The target is a DUF2262 domain-containing protein from Erysipelotrichales.

Target sequence: MIRDLRLDEEIFKKMIGKQFNKYKCDPFVFTNTVTGIVGLYIGKKVFELKNEQTAFQYFDSIDDVALWNIKEVNDSEIHSVFENTEQIDTSINQNINSITLVNEHQTVNINDQECDLWLTRAIVFHLENCDIYFEKDNTAFSEEIEIKRGHDLLSEFPKRNDYFLDQWIKGIEVSVETEFIKIQHDKQKTH

Starting minibinder sequence: SNVSKYVKRLVKQIKKMEELIKRRGSPLEKEIGFINRLQMYLLFLEENYDLSEEDKELIKEVI

Predicted structure:
Amino acid sequence: MIRDLRLDEEIFKKMIGKQFNKYKCDPFVFTNTVTGIVGLYIGKKVFELKNEQTAFQYFDSIDDVALWNIKEVNDSEIHSVFENTEQIDTSINQNINSITLVNEHQTVNINDQECDLWLTRAIVFHLENCDIYFEKDNTAFSEEIEIKRGHDLLSEFPKRNDYFLDQWIKGIEVSVETEFIKIQHDKQKTH
Amino acid sequence: SNVSKYVKRLVKQIKKMEELIKRRGSPLEKEIGFINRLQMYLLFLEENYDLSEEDKELIKEVI
Repeated sequence: MIRDLRLDEEIFKKMIGKQFNKYKCDPFVFTNTVTGIVGLYIGKKVFELKNEQTAFQYFDSIDDVALWNIKEVNDSEIHSVFENTEQIDTSINQNINSITLVNEHQTVNINDQECDLWLTRAIVFHLENCDIYFEKDNTAFSEEIEIKRGHDLLSEFPKRNDYFLDQWIKGIEVSVETEFIKIQHDKQKTH
Repeated sequence: SNVSKYVKRLVKQIKKMEELIKRRGSPLEKEIGFINRLQMYLLFLEENYDLSEEDKELIKEVI
């Protein structure tokens, strides 16, 4: 059983102190949610944040759930999920002071079998003048990513646990805990 | 086509959510929002792309 889907902290360490220039996403934003491919333009580098359905051992069964990942790419590799649709730019142009990864440890007990899953729920960029988060949608089947700017956004994430707890049928024992991992400049790790 | 694959994925996601809601007995507010957003994506695709008759029929199943 796969138990750990947390995003790699090392890719985010490289972003600290760089300018968050812009992000790209598809134009379909009904609230704060977009389709599952977001381009992040940080310093001189481009990163693809992609949340995509795949067959996965999700607790006690194989199911199509969305898994997300981030990787460095070339600008030409950032594409809309729709053919012939250009993604839109949103300019940020602020330096990244630190990043918080919001992780979840989910536990489901089915027929006396405990299943555990670690995942990253959100990436929070702490910028010069605001925070911005990218959040994997709480619906396991969803490829959507939520994007929001504001202040003091970390307090919102423990409330996300309500949906995980409420979605299961009666009689299934579930728990979820939120973990915050702050990533900031660490002069001892980089040579 | 990539659009046809995406239509099928969206329809499948809506059906899975509808099945979960049925098994649990009632929808949660977040789940209604999820279904509505995906329905809007499907309507966008139907309006802006030449979809096959198969894909159009799939959309009708979840709208």

All structures and binding effects described here come from computation, not experiment.

The first design carries E31W, and the predicted binding comparison strongly favors the running best, here the starting binder. Glu31, in the binder's second helix, lies against target Tyr163 and hydrogen-bonds to it. With tryptophan there, the complex cannot be modelled reliably, which suggests that a bulky ring is a poor substitute for the carboxylate.

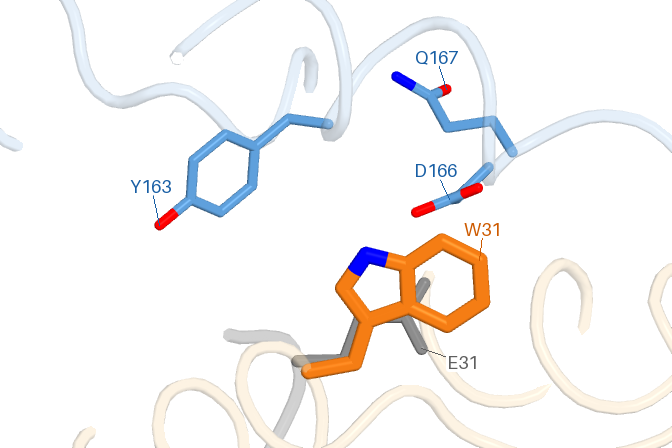
E31W near target Tyr163, Asp166 and Gln167, with the old side chain in gray, the new one in orange and target residues in blue. Only one of the repeated predictions is pictured each time, with dashes for its possible hydrogen bonds; the text counts only contacts that most of the models share.

Carrying Y6K, the binder is predicted to bind better than the running best. Tyr6, in the first helix, rests against target Val81 and Phe82. Lysine still touches Phe82 and adds a hydrogen bond to target Thr35 and a salt bridge to target Glu143. Pairing with this acid plausibly outweighs the losses elsewhere, including the hydrogen bond from binder Tyr41 to target Glu144. Y6K is carried forward.

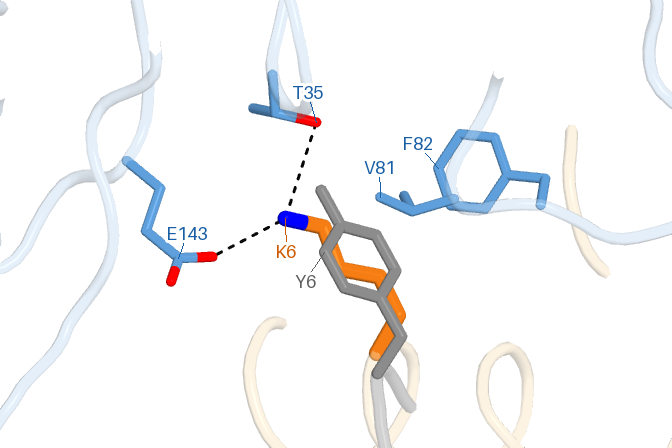
Y6K with target Thr35, Val81, Phe82 and Glu143.

Against the running best, the E31M variant loses heavily on predicted affinity. Glu31 now touches target Tyr163 without a hydrogen bond, yet methionine leaves the binder with no dependable placement. As both a flexible and an aromatic hydrophobic residue fare badly, the position appears to need polarity or negative charge.

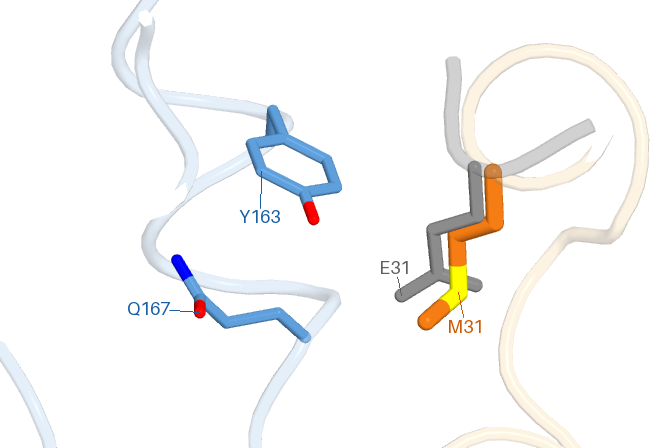
E31M, overlaid on the earlier design's pose, with target Tyr163 and Gln167.

Predicted affinity after E31D/Y49Q stands above that of the running best. The shorter Asp31 keeps the negative charge and restores a hydrogen bond to target Tyr163. In the loop after the second helix, Gln49 retains the tyrosine's contacts with target Phe82 and Glu83, including the hydrogen bond to the Glu83 backbone, but loses the one to target Thr85. Binder Gln13 also gains a hydrogen bond to the backbone of target Glu143. Neither mutation can be credited alone, and both are kept.

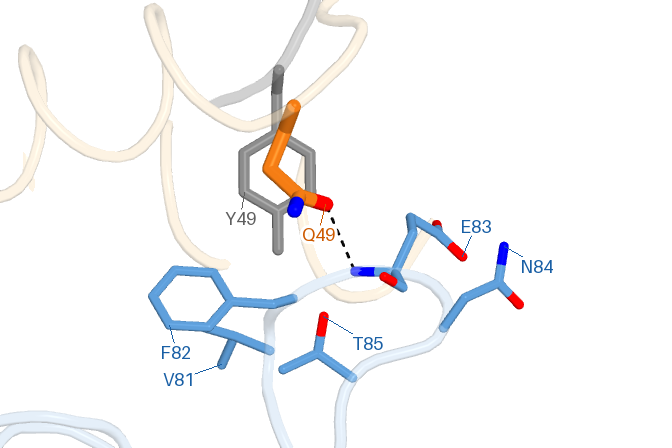
Y49Q with target Val81, Phe82, Glu83, Asn84 and Thr85.

With K6R set against the running best, the advantage in modelled binding goes to the variant. Arginine preserves the salt bridge to target Glu143 and the contact with target Val81, while giving up target Thr35. Binder Gln13 shifts its hydrogen bond from the backbone of target Glu143 to that of target Phe141, and binder Arg9 gains contact with target Gln53. The benefit may come from these adjustments or from the broader charged group of arginine. K6R joins the running best.

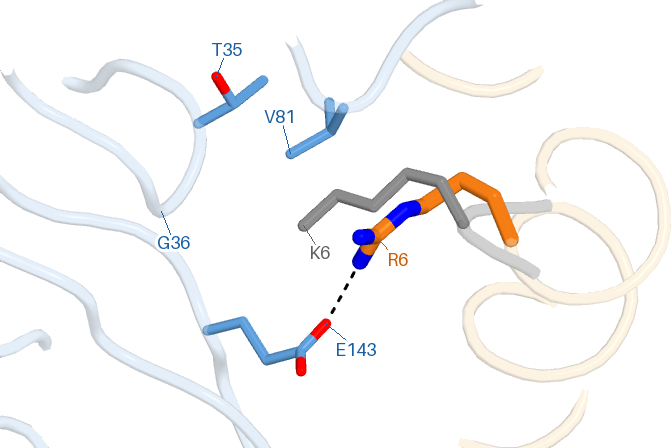
K6R with target Thr35, Gly36, Val81 and Glu143.

Carrying Q49F, the binder is expected to bind about as well as the running best. Phenylalanine keeps the contact with target Phe82 but drops the hydrogen bond to the backbone of target Glu83. That bond therefore seems dispensable, or is offset by the ring. Gln49 stays.

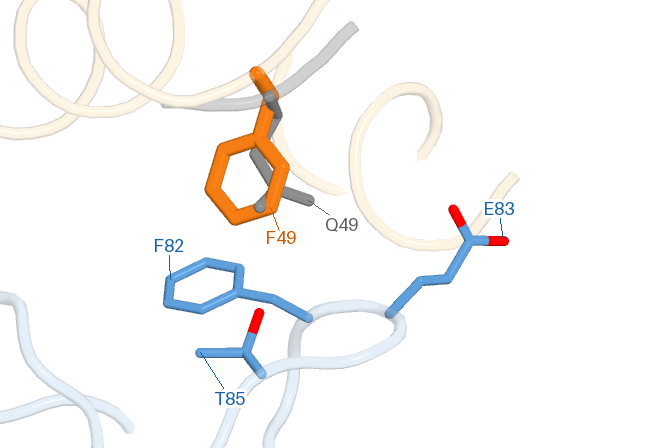
Q49F with target Phe82, Glu83 and Thr85.

The L38I/F44L variant loses to the running best by a wide margin on predicted affinity. Both positions are in the second helix. Leu38 only grazes target Glu144, and isoleucine makes no persistent contact. Phe44 lies against target Pro27, Phe28 and Phe82, whereas leucine reaches only Phe28. Poorer coverage of this hydrophobic patch is a likely cause, but isoleucine also favors helices less than leucine does, and the two effects are not separated.

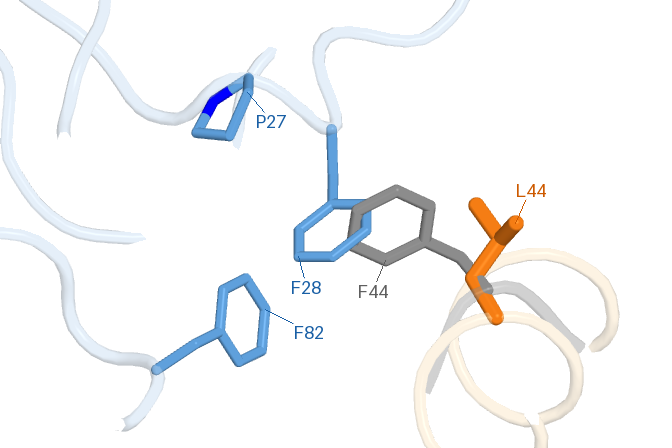
F44L with target Pro27, Phe28 and Phe82.

After R9Y, computed affinity stands far below that of the running best. Arg9, in the first helix, touches target Gln53 and forms a salt bridge with target Glu143. Tyrosine contacts both and hydrogen-bonds to the Glu143 backbone, but cannot pair with its charge. Farther away, binder Arg24 loses its hydrogen bond to target Gln167. Touching the same residues apparently does not replace the salt bridge.

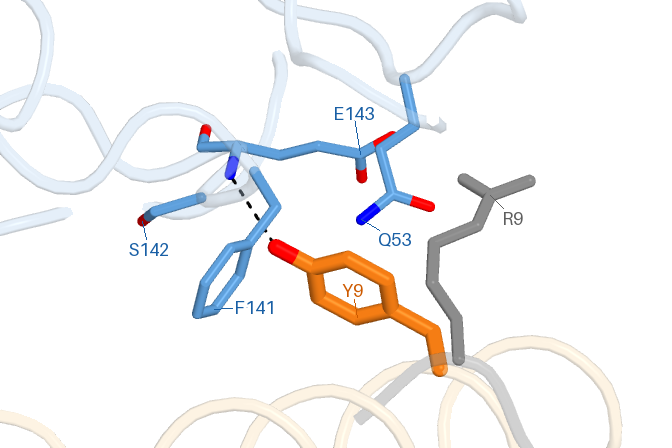
R9Y with target Gln53, Phe141, Ser142 and Glu143.

When R9D is compared with the running best, the latter has a large advantage in predicted binding. Aspartate replaces the salt bridge with a negative charge close to target Glu143 and no longer contacts target Gln53. Hydrogen bonds from binder Gln13 to target Phe141 and from binder Arg37 to target Ser142 also disappear. Together, the two substitutions point to a need for positive charge at position 9.

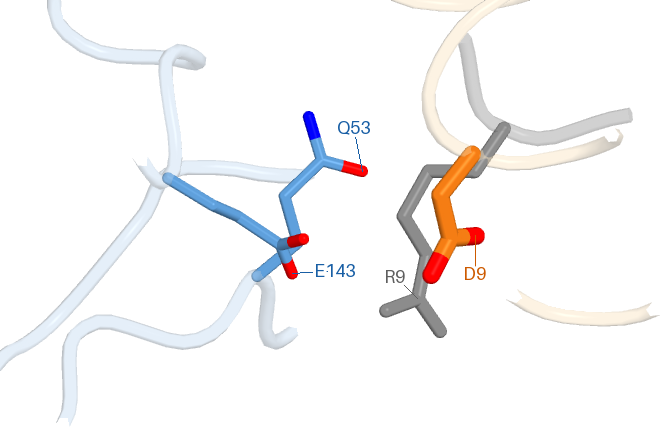
R9D with target Gln53 and Glu143.

With R24N, the binder is predicted to bind worse than the running best. Arg24, in the first helix, hydrogen-bonds to the backbone of target Gln167 and lies along Gln167 and target Ile169. Asparagine keeps the bond but loses the packing, and nearby binder Leu28 loses contact with target Tyr163 and Gln167. The length of arginine thus seems to contribute beyond its hydrogen bond.

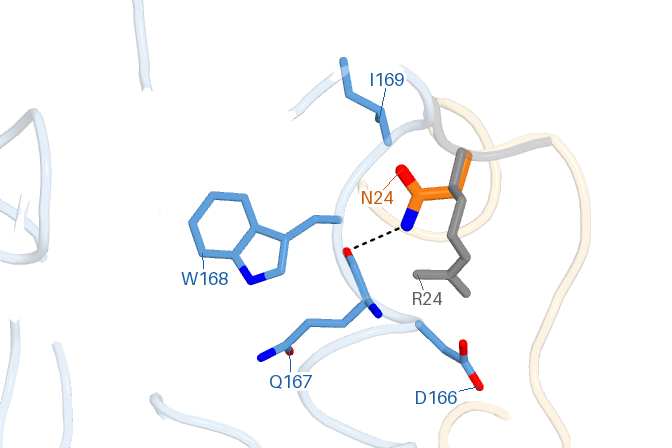
R24N with target Asp166, Gln167, Trp168 and Ile169.

Against the running best, the N2D variant essentially ties on modelled affinity. At the start of the first helix, both asparagine and aspartate merely brush target Glu83, probably too loosely for the added charge to matter. Asn2 is retained.

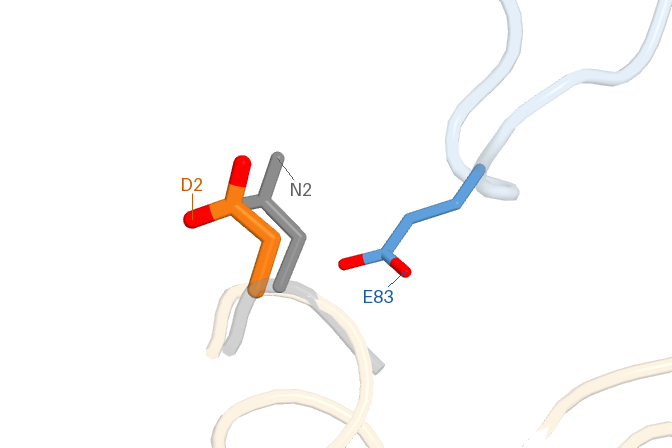
N2D with target Glu83.

Expected affinity after R24I/L38R falls far below that of the running best. No reliable complex emerges, so the new contacts cannot be read. Isoleucine cannot supply the side-chain hydrogen bond from position 24 to target Gln167, and arginine puts a long, charged group where Leu38 had little contact with the target. Either mutation, or both, could be responsible.

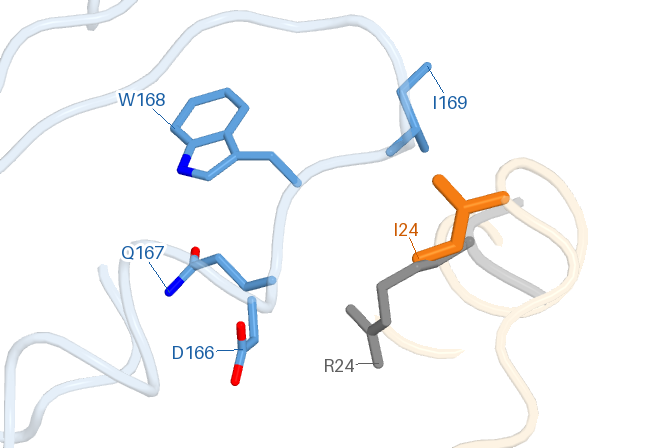
R24I, overlaid on the earlier design's pose, with target Asp166, Gln167, Trp168 and Ile169.

K30E versus the running best is roughly a tie in predicted binding. Lys30, in the second helix, touches target Tyr163 and hydrogen-bonds to target Asn138, but sits near the like charge of target Arg160. Glutamate keeps the Tyr163 contact and removes both the hydrogen bond and the repulsion, without forming a salt bridge. The two changes may cancel, and Lys30 remains.

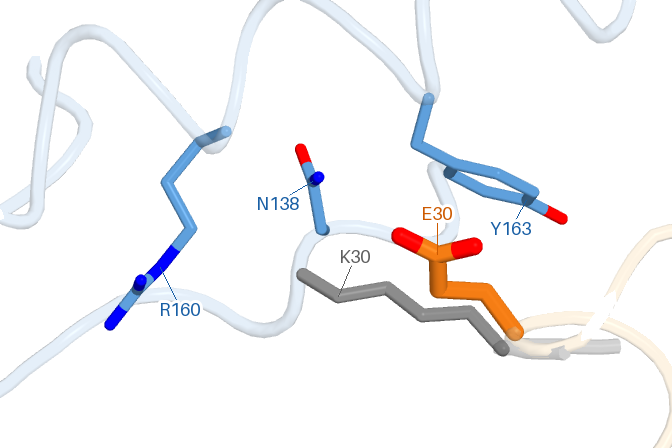
K30E with target Asn138, Arg160 and Tyr163.

Carrying R24L, the binder is predicted to bind much worse than the running best. This single mutation is enough to leave its position on the target uncertain. Leucine offers hydrophobic surface but no side-chain donor for the backbone of target Gln167. The milder penalty with asparagine suggests that this hydrogen bond helps anchor the binder, with the packing of arginine adding to it.

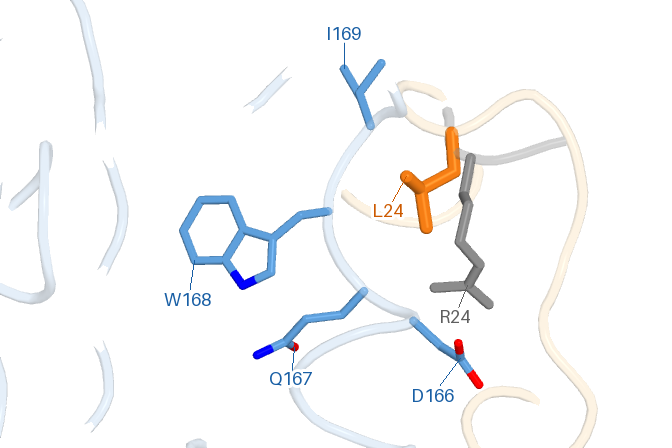
R24L with target Asp166, Gln167, Trp168 and Ile169.

The K16R variant about matches the running best on computed affinity. In the first helix, either residue forms a salt bridge with target Asp63 and rests against target Phe141. Arginine adds a hydrogen bond to the backbone of target Asp64 without evident benefit, so a long positive side chain appears sufficient. Lys16 is kept.

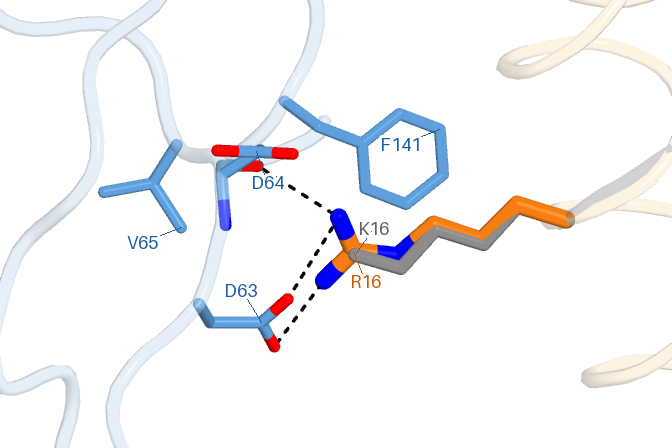
K16R with target Asp63, Asp64, Val65 and Phe141.

Predicted affinity after Y41R stands far below that of the running best. Tyr41, in the second helix, contacts target Phe28, Thr35, Phe82 and Glu144. Arginine gains a salt bridge to Glu144 and hydrogen bonds to target Thr33, but loses both phenylalanines. Binder Gln13 also loses its hydrogen bond to target Phe141. The new polar interactions seem not to repay the loss of aromatic packing, even with an acid within reach.

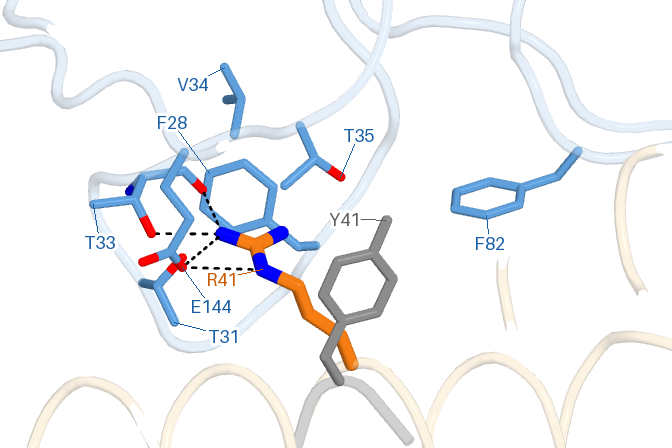
Y41R with target Phe28, Thr31, Thr33, Val34, Thr35, Phe82 and Glu144.

The best design overall is the one obtained with K6R, which differs from the start by Y6R/E31D/Y49Q. It is predicted to bind far better than the starting binder, and its interface is modelled with confidence.

Its sequence: SNVSKRVKRLVKQIKKMEELIKRRGSPLEKDIGFINRLQMYLLFLEENQDLSEEDKELIKEVI

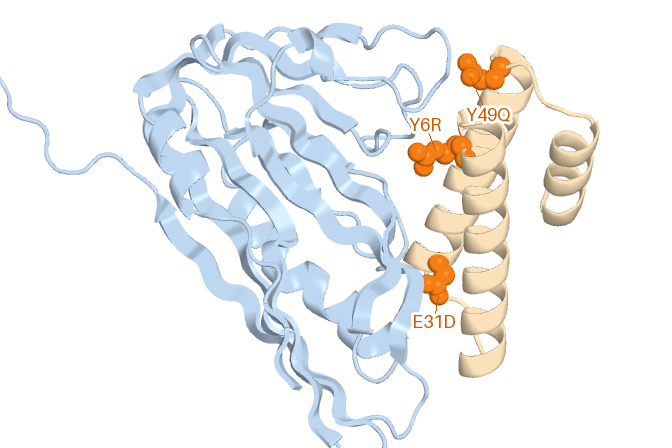
The whole final complex, with the target in pale blue, the binder in pale orange and side chains that differ from the start as orange spheres.

The predictions favor positive side chains along the binder's first helix, facing the target's acids. Arginine is the best residue tried at positions 6 and 9, both paired with target Glu143, and lysine or arginine serves at 16, beside target Asp63. Position 24 favors a long hydrogen-bond donor that reaches the backbone of target Gln167 and lies against target Ile169. On the second helix, an acidic residue at 31 suits target Tyr163. Aromatic rings suit the patch around target Phe28 and Phe82 at position 41 and probably at 44, although the latter is tested only in a double mutant. Binder Lys12, Met17, Phe34 and Arg37 also contact the target but are not varied, while positions 2, 30 and 49 tolerate the substitutions tried.

The predictions argue against removing the positive charge at 9, shortening the side chain at 24, placing hydrophobic residues at 24 or 31, and trading the ring at 41 for a salt bridge.